Side-chain replacements in a nanobody modelled against an HPr family phosphocarrier protein

A histidine was the only aromatic residue in the site studied here, a mostly helical surface that also carried small nonpolar side chains and several charged ones. The target was an HPr family phosphocarrier protein from an unclassified Microbacterium, and the sequence used may represent one domain of it. The binder was a 116-residue nanobody (VHH). All structures were predicted, and every verdict on binding was computed from their interfaces rather than measured.

Target sequence: MMQRRVRITTGHGAHARPVAELARLALGHSRPIILTTERGERVDLTSILAVMDLGLNEGETVVLETAPSATAGAVLDAMADVLAPSQRPR

Starting nanobody: QVQLVESGGGLVQPGGRLRLSCAASGFTSKIYMMQWYRQSPGTERELVAAIRIRDGKTDYGDSVKGRFTISRDNAKTTVYLEMNSLKPEDTATYYCSAITPRGFYWGRGTQVTVSS

The predicted pose of the binder on its target:
Amino acid sequence: MMQRRVRITTGHGAHARPVAELARLALGHSRPIILTTERGERVDLTSILAVMDLGLNEGETVVLETAPSATAGAVLDAMADVLAPSQRPR
Amino acid sequence: QVQLVESGGGLVQPGGRLRLSCAASGFTSKIYMMQWYRQSPGTERELVAAIRIRDGKTDYGDSVKGRFTISRDNAKTTVYLEMNSLKPEDTATYYCSAITPRGFYWGRGTQVTVSS
């Protein structure tokens, strides 16, 4: 599995806009992308409601993971920019 | 208005070559990767080639390795697909795609037909 750890810097958690952007990226990707919280909660990023129900906050770290593929790295980088625009990349 | 515009498709004989172009315009956010997909009737869309915009790293579908080459211009606004040694099974609609923080973007596609 390919992974990316992201510390959330976008303000005040899972607003509908960042969640919709993550869902859009996840829907465009050919493999599932799973978000895991510090609390061990795991959700599929195509489910906007499930992601919003997590109540993600600024300062939390999440792990994004998906099966390796030609586009996986680029999708995870884009998602990291959605959640942490100033923490680009590595 | 964000656009991806493909060109260069057409009819070609087996063993022939074509060059596809994809011009990106109107993008205000970072493009992480651009790629070519193809789809023929009755099949699932498949990845043909991808190029990471940051450093130009490429990847290819197994069925086209060694025959197709993806590249980009220095301004990183146009990507190309050089298609050599074309076979009838390469017949498909070829779509350009780009990955940004706002999602996947798709062109309208260009038809490539390889036939005697």

Residues were numbered sequentially along each chain, without an antibody numbering scheme. Each design carried one replacement in the nanobody and was compared with the parent, meaning the best design up to that point.

In the starting model, the nanobody's CDR1 loop lay along the target from Ala70 to Asp81, and its Lys30 formed a salt bridge with that aspartate. CDR2 touched target Ala70. CDR3 met target Thr71, Ala74 and Val75 and extended across to the helix bearing Glu21, Arg24, Gly28 and His29.

The p.Phe104Leu design, altered in CDR3, ranked far lower than the parent. Phe104 had rested against target Gly28, His29 and Val75, whereas the leucine variant could not be placed on the target with confidence. A glycine leaves an open patch on a helix that a flat ring can cover, and the smaller, branched leucine probably fitted it less well.

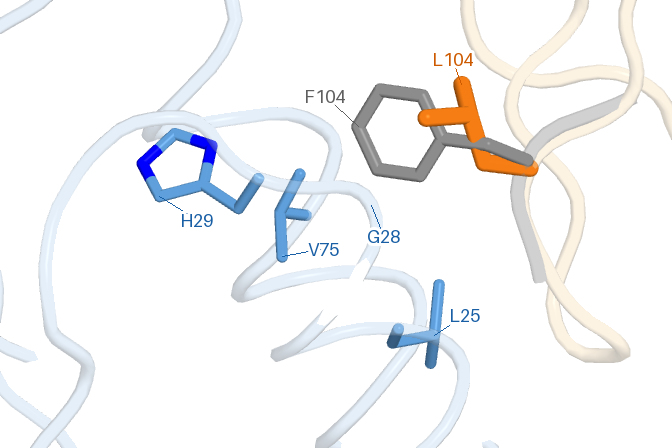
Close-up of p.Phe104Leu overlaid on the parent's pose, with the old side chain in gray, the new one in orange and target Leu25, Gly28, His29 and Val75 in blue. Here and below, any dashes link polar atoms that lie close in one sampled model; the text counts only contacts that most of the models share.

Also in CDR3, p.Ile99Ser was expected to give a much weaker binder. The isoleucine had packed against target Thr71, Ala74 and Val75, and no reliable complex emerged with serine. A short, polar side chain presumably left this largely nonpolar patch uncovered.

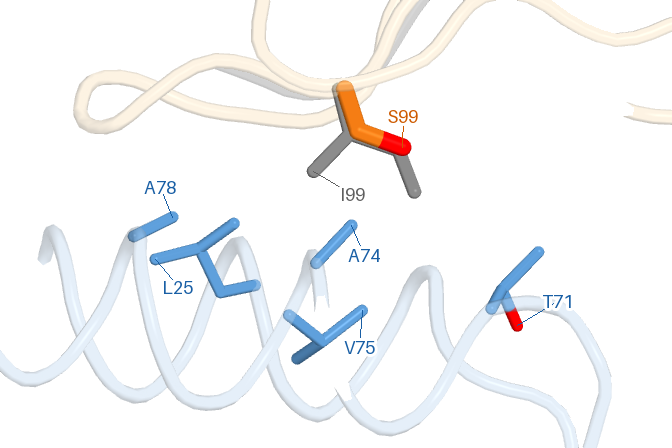
The p.Ile99Ser replacement on the parent's pose, with target Leu25, Thr71, Ala74, Val75 and Ala78.

At the next CDR3 position, p.Thr100Asn scored far below the parent. Thr100 had only grazed target Leu25 and Ala78, yet the asparagine left the docking uncertain. Such light contacts did not explain the loss, although the β-branched threonine may have helped to shape the loop.

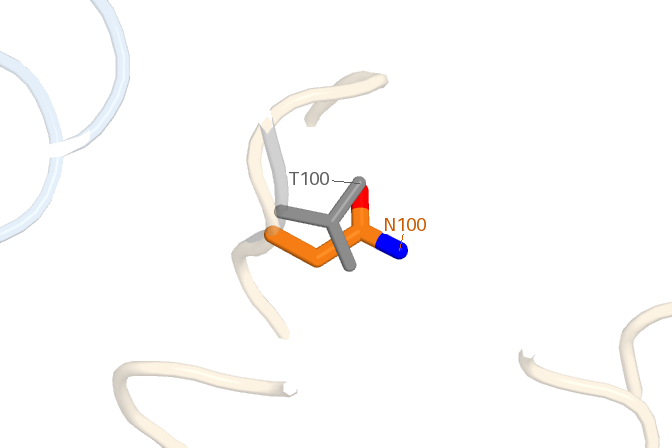
Close-up of p.Thr100Asn, with no target residue near enough to be drawn.

The p.Ile99Val replacement was computed to be strongly unfavorable. Valine kept the branching and hydrophobicity of isoleucine, but the packing on target Thr71, Ala74 and Val75 gave way to an unreliable model. Since the two side chains differ by one carbon, nonpolar character alone appeared insufficient, and reach probably mattered too.

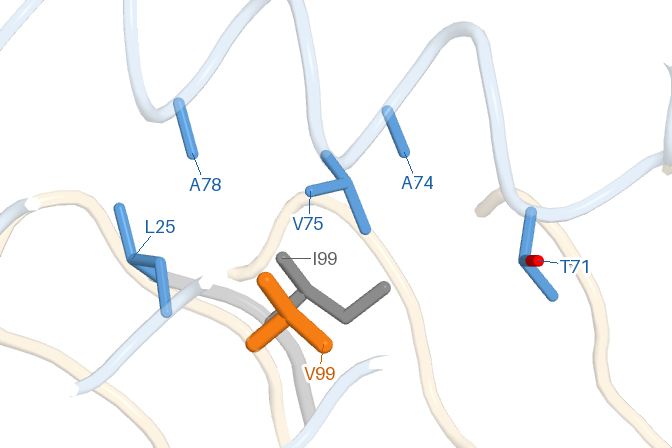
The p.Ile99Val replacement beside target Leu25, Thr71, Ala74, Val75 and Ala78.

With p.Gly103Leu in CDR3, the design ranked far lower. The glycine had made only glancing contact with target Leu25, and the variant had no well-defined binding position. Leucine may have lacked room, or may have disfavored a backbone turn open to glycine; the contacts could not distinguish these explanations.

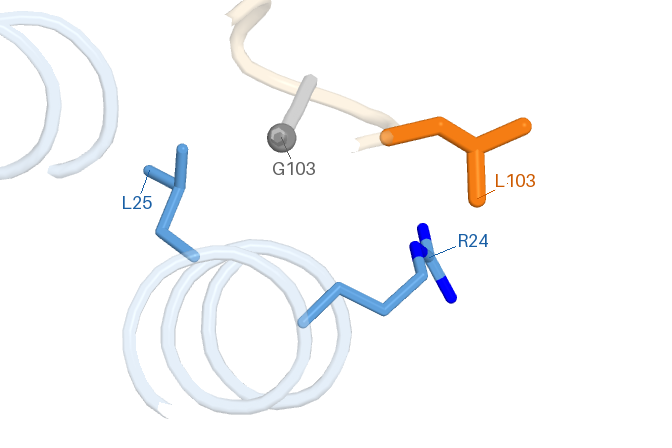
The p.Gly103Leu replacement near target Arg24 and Leu25.

The p.Arg102Asn design scored about level with the parent and was not retained. In CDR3, Arg102 had formed a salt bridge with target Glu21 and a backbone hydrogen bond with target Arg24, while lying close to the positive charges of target Arg17 and Arg24. Asparagine merely brushed Glu21 and Arg24. Attraction and repulsion may have been lost together, with little net effect.

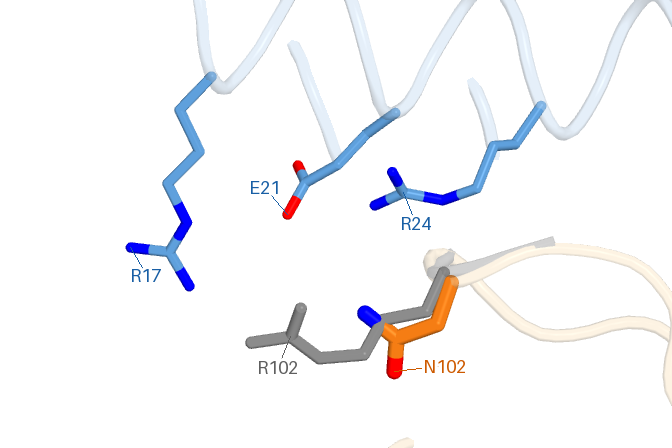
The p.Arg102Asn replacement with target Arg17, Glu21 and Arg24.

A much weaker binder was predicted for p.Phe104Ile. The ring's contacts with target Gly28, His29 and Val75 were not replaced by any trustworthy arrangement. Isoleucine thus fared as leucine had, suggesting that this patch needed the shape of the ring as well as its hydrophobicity.

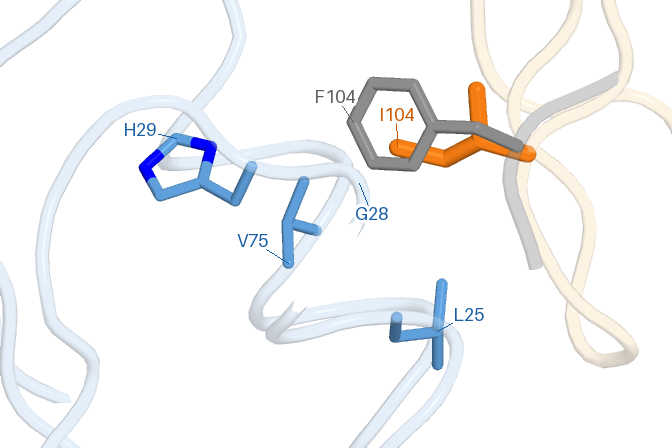
The p.Phe104Ile replacement on the parent's pose, with target Leu25, Gly28, His29 and Val75.

The p.Phe104Tyr design ranked far lower than the parent. Tyrosine preserved the ring that had lain on target Gly28, His29 and Val75, but the complex was no longer predicted with confidence. Its hydroxyl may have been crowded, or buried without a partner. All three replacements were consistent with a close fit around an unsubstituted phenyl ring.

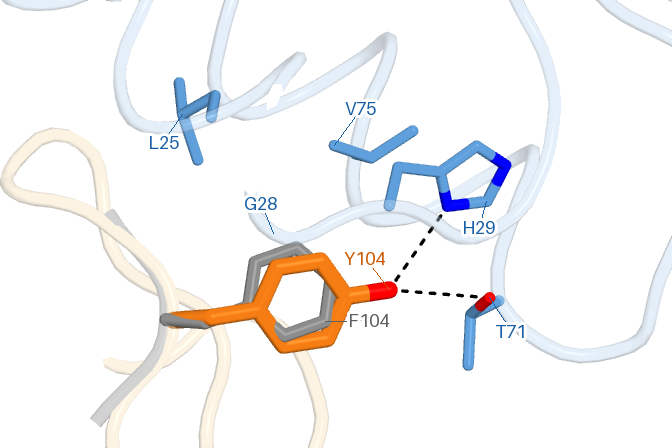
The p.Phe104Tyr replacement among target Leu25, Gly28, His29, Thr71 and Val75.

For p.Ile99Tyr, the computed effect was strongly unfavorable. No dependable pose took the place of the isoleucine's packing on target Thr71, Ala74 and Val75. A large side chain had now done as poorly as two smaller ones, which pointed to a space closely matched to isoleucine.

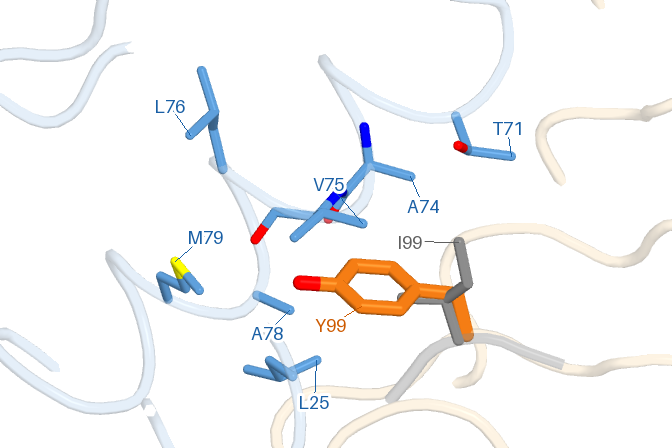
The p.Ile99Tyr replacement on the parent's pose, with target Leu25, Thr71, Ala74, Val75, Leu76, Ala78 and Met79.

In CDR1, p.Tyr32Thr scored far below the parent. Tyr32 had lain across target Ala74, Asp77, Ala78 and Asp81 and hydrogen-bonded to Asp81, whereas the threonine variant did not dock convincingly. Threonine has a hydroxyl too, but was probably too short to cover this stretch of helix.

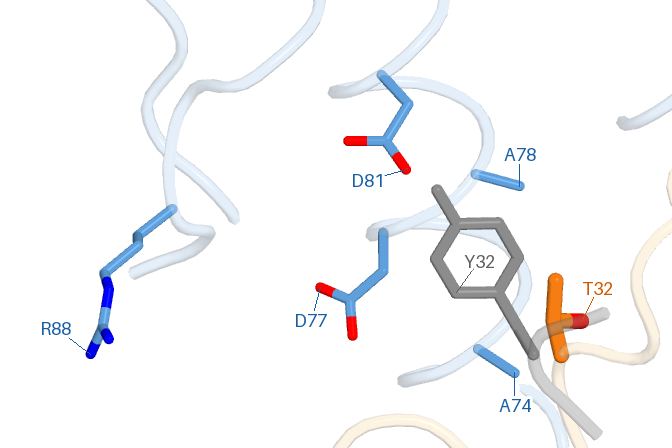
The p.Tyr32Thr replacement with target Ala74, Asp77, Ala78, Asp81 and Arg88.

The neighboring CDR1 replacement, p.Met33Trp, was expected to weaken binding greatly. Methionine had fitted against target Ala70, Thr71 and Ala74, and with tryptophan the binder's placement became uncertain. A rigid double ring was likely too bulky where a slender, flexible chain had been accommodated.

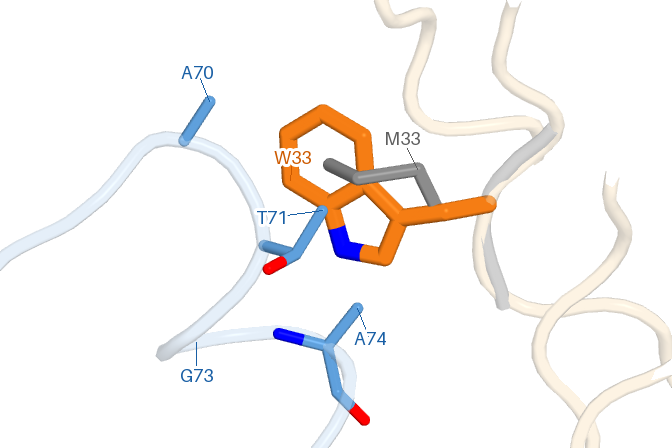
The p.Met33Trp replacement on the parent's pose, with target Ala70, Thr71, Gly73 and Ala74.

In CDR2, p.Asp59Glu left the ranking essentially unchanged, so the parent was kept. Both acidic side chains packed against target Ala70. The extra methylene found no new partner, and alanine offered no charge for either to pair with.

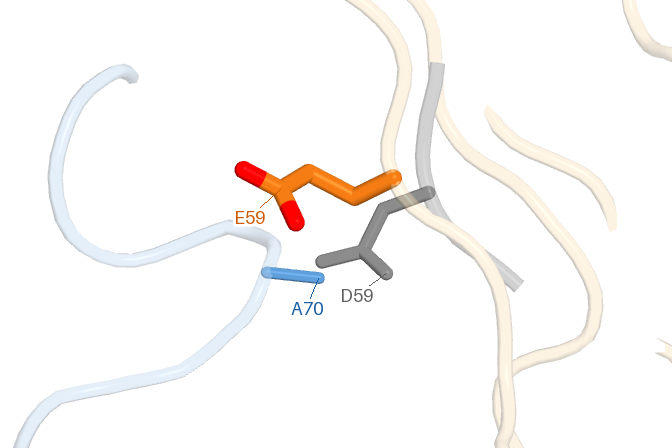
The p.Asp59Glu replacement next to target Ala70.

The p.Met33Gln design ranked higher and became the new parent. Where methionine had packed on target Ala70, Thr71 and Ala74, glutamine kept the Ala74 contact and hydrogen-bonded to the backbone of Ala70. Elsewhere in the nanobody, framework Leu47 gained contact with target Ala70, and Phe104 with target Thr71. Glutamine is about as slender as methionine, and its amide probably helped by supplying a polar partner for the exposed backbone.

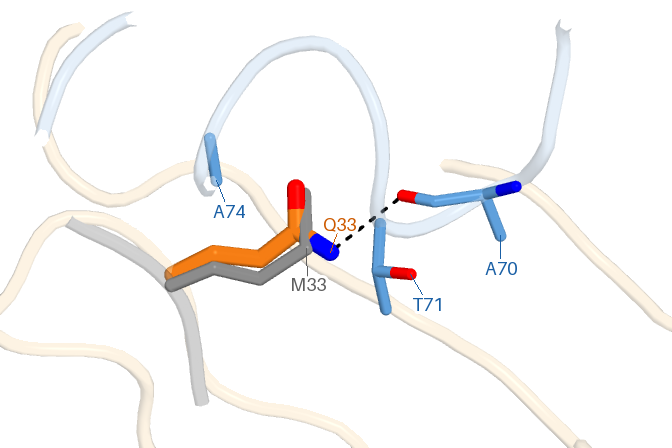
The p.Met33Gln replacement with target Ala70, Thr71 and Ala74.

On this background, p.Lys30Arg in CDR1 was computed to be roughly neutral and was not adopted. Lys30, despite its salt bridge in the starting model, had no consistent target contact in the current parent. Arginine only skimmed target Asp81, apparently too lightly to matter.

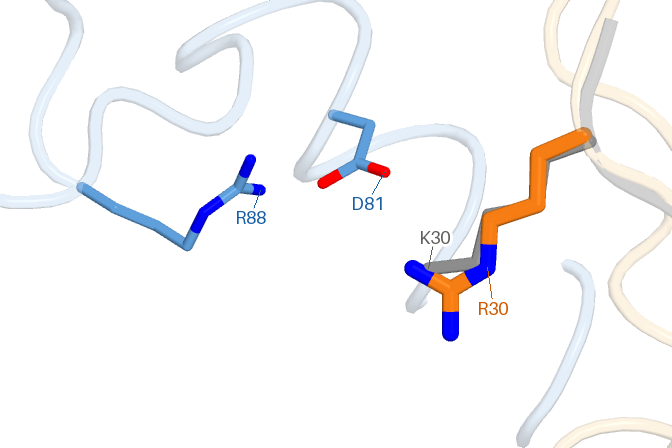
The p.Lys30Arg replacement near target Asp81 and Arg88.

The p.Tyr32Phe design scored above the parent and was carried forward with Gln33. Tyrosine had packed on target Ala74, Asp77 and Ala78 and hydrogen-bonded to Asp81. Phenylalanine gave up that bond and the Ala74 contact and lay against Asp77, Ala78 and Asp81, while the nanobody's Pro101 also came to rest on Asp81. Taken with the threonine result, this suggested that the ring was the useful feature, and that it may have settled better without the hydroxyl.

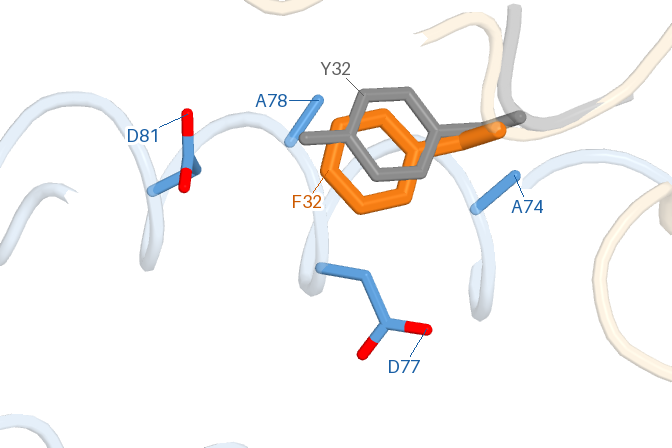
The p.Tyr32Phe replacement along target Ala74, Asp77, Ala78 and Asp81.

With p.Pro101Arg added in CDR3, the design was expected to be a stronger binder, and it became the parent. Proline had simply packed on target Asp81. Arginine formed salt bridges with target Glu21 and Asp81 and packed against Val82. The gain plausibly came from a long, positive side chain that could link acidic residues on two helices while covering a nonpolar neighbor.

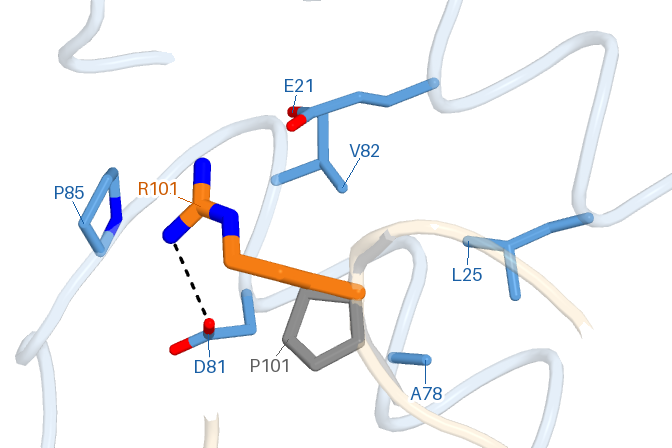
The p.Pro101Arg replacement with target Glu21, Leu25, Ala78, Asp81, Val82 and Pro85.

The p.Gln33Phe design ranked far lower than this parent. Glutamine had bonded to the backbone of target Ala70 and touched Ala74, whereas phenylalanine yielded no credible complex. The ring could not make that hydrogen bond, but neither could methionine, which had been tolerated. Bulk was therefore the likelier cause, as with tryptophan.

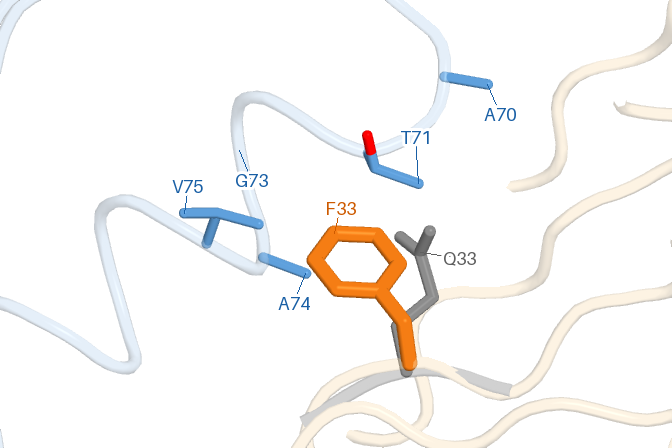
The p.Gln33Phe replacement on the parent's pose, with target Ala70, Thr71, Gly73, Ala74 and Val75.

The p.Lys30Ile design scored about the same as the parent, which was retained. Neither lysine nor isoleucine held a persistent contact with the target. As the arginine variant had suggested, this position seemed to contribute little in these later designs.

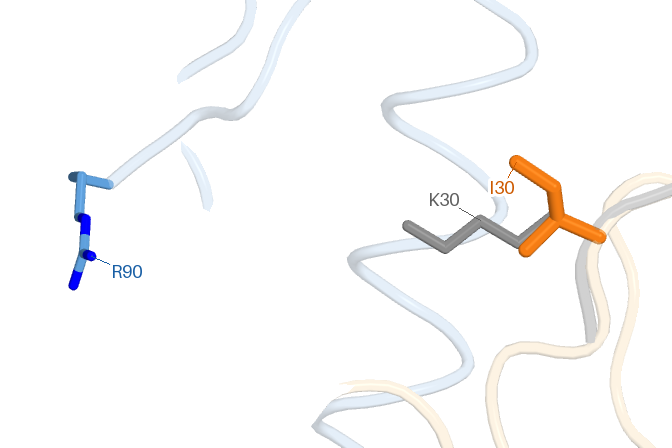
The p.Lys30Ile replacement with target Arg90.

The best design overall combined p.Met33Gln, p.Tyr32Phe and p.Pro101Arg. It ranked far higher than the starting nanobody, and its interface was predicted with confidence.

Final nanobody: QVQLVESGGGLVQPGGRLRLSCAASGFTSKIFQMQWYRQSPGTERELVAAIRIRDGKTDYGDSVKGRFTISRDNAKTTVYLEMNSLKPEDTATYYCSAITRRGFYWGRGTQVTVSS

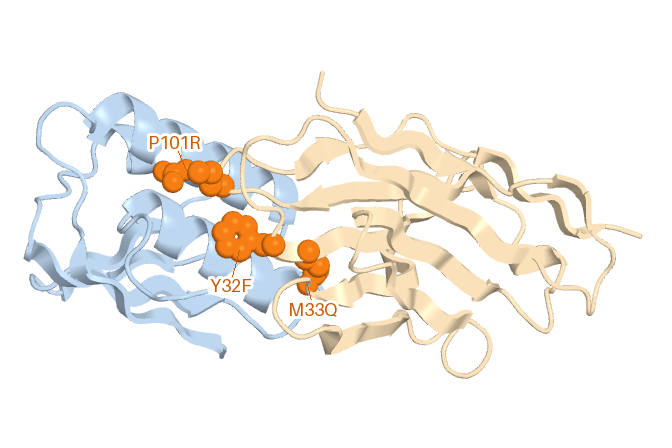
The whole final complex, with the target in pale blue, the nanobody in pale orange and the side chains that differ from the start as orange spheres.

Taken together, the predictions favored a closely fitted nonpolar core with polar partners around it. In the binder, that meant Ile99 on target Thr71 and Val75, Phe104 on target Gly28, His29, Thr71 and Val75, and Phe32 along target Asp77, Ala78 and Asp81. Position 33 was best served by a slender side chain able to hydrogen-bond to the backbone of target Ala70, and position 101 by an arginine reaching target Glu21 and Asp81. Binder positions 30, 59 and 102 tolerated the replacements tried. In CDR2, Arg54 paired with target Asp77, and both it and Arg52 lay near the like charge of target Arg4, but neither was varied.

The predictions argued against aromatic bulk at binder position 33, a short side chain at 32, and smaller or larger residues at 99. They also disfavored aliphatic side chains or an added hydroxyl at 104, and favored leaving Thr100 and Gly103 in place even though both had scarcely met the target.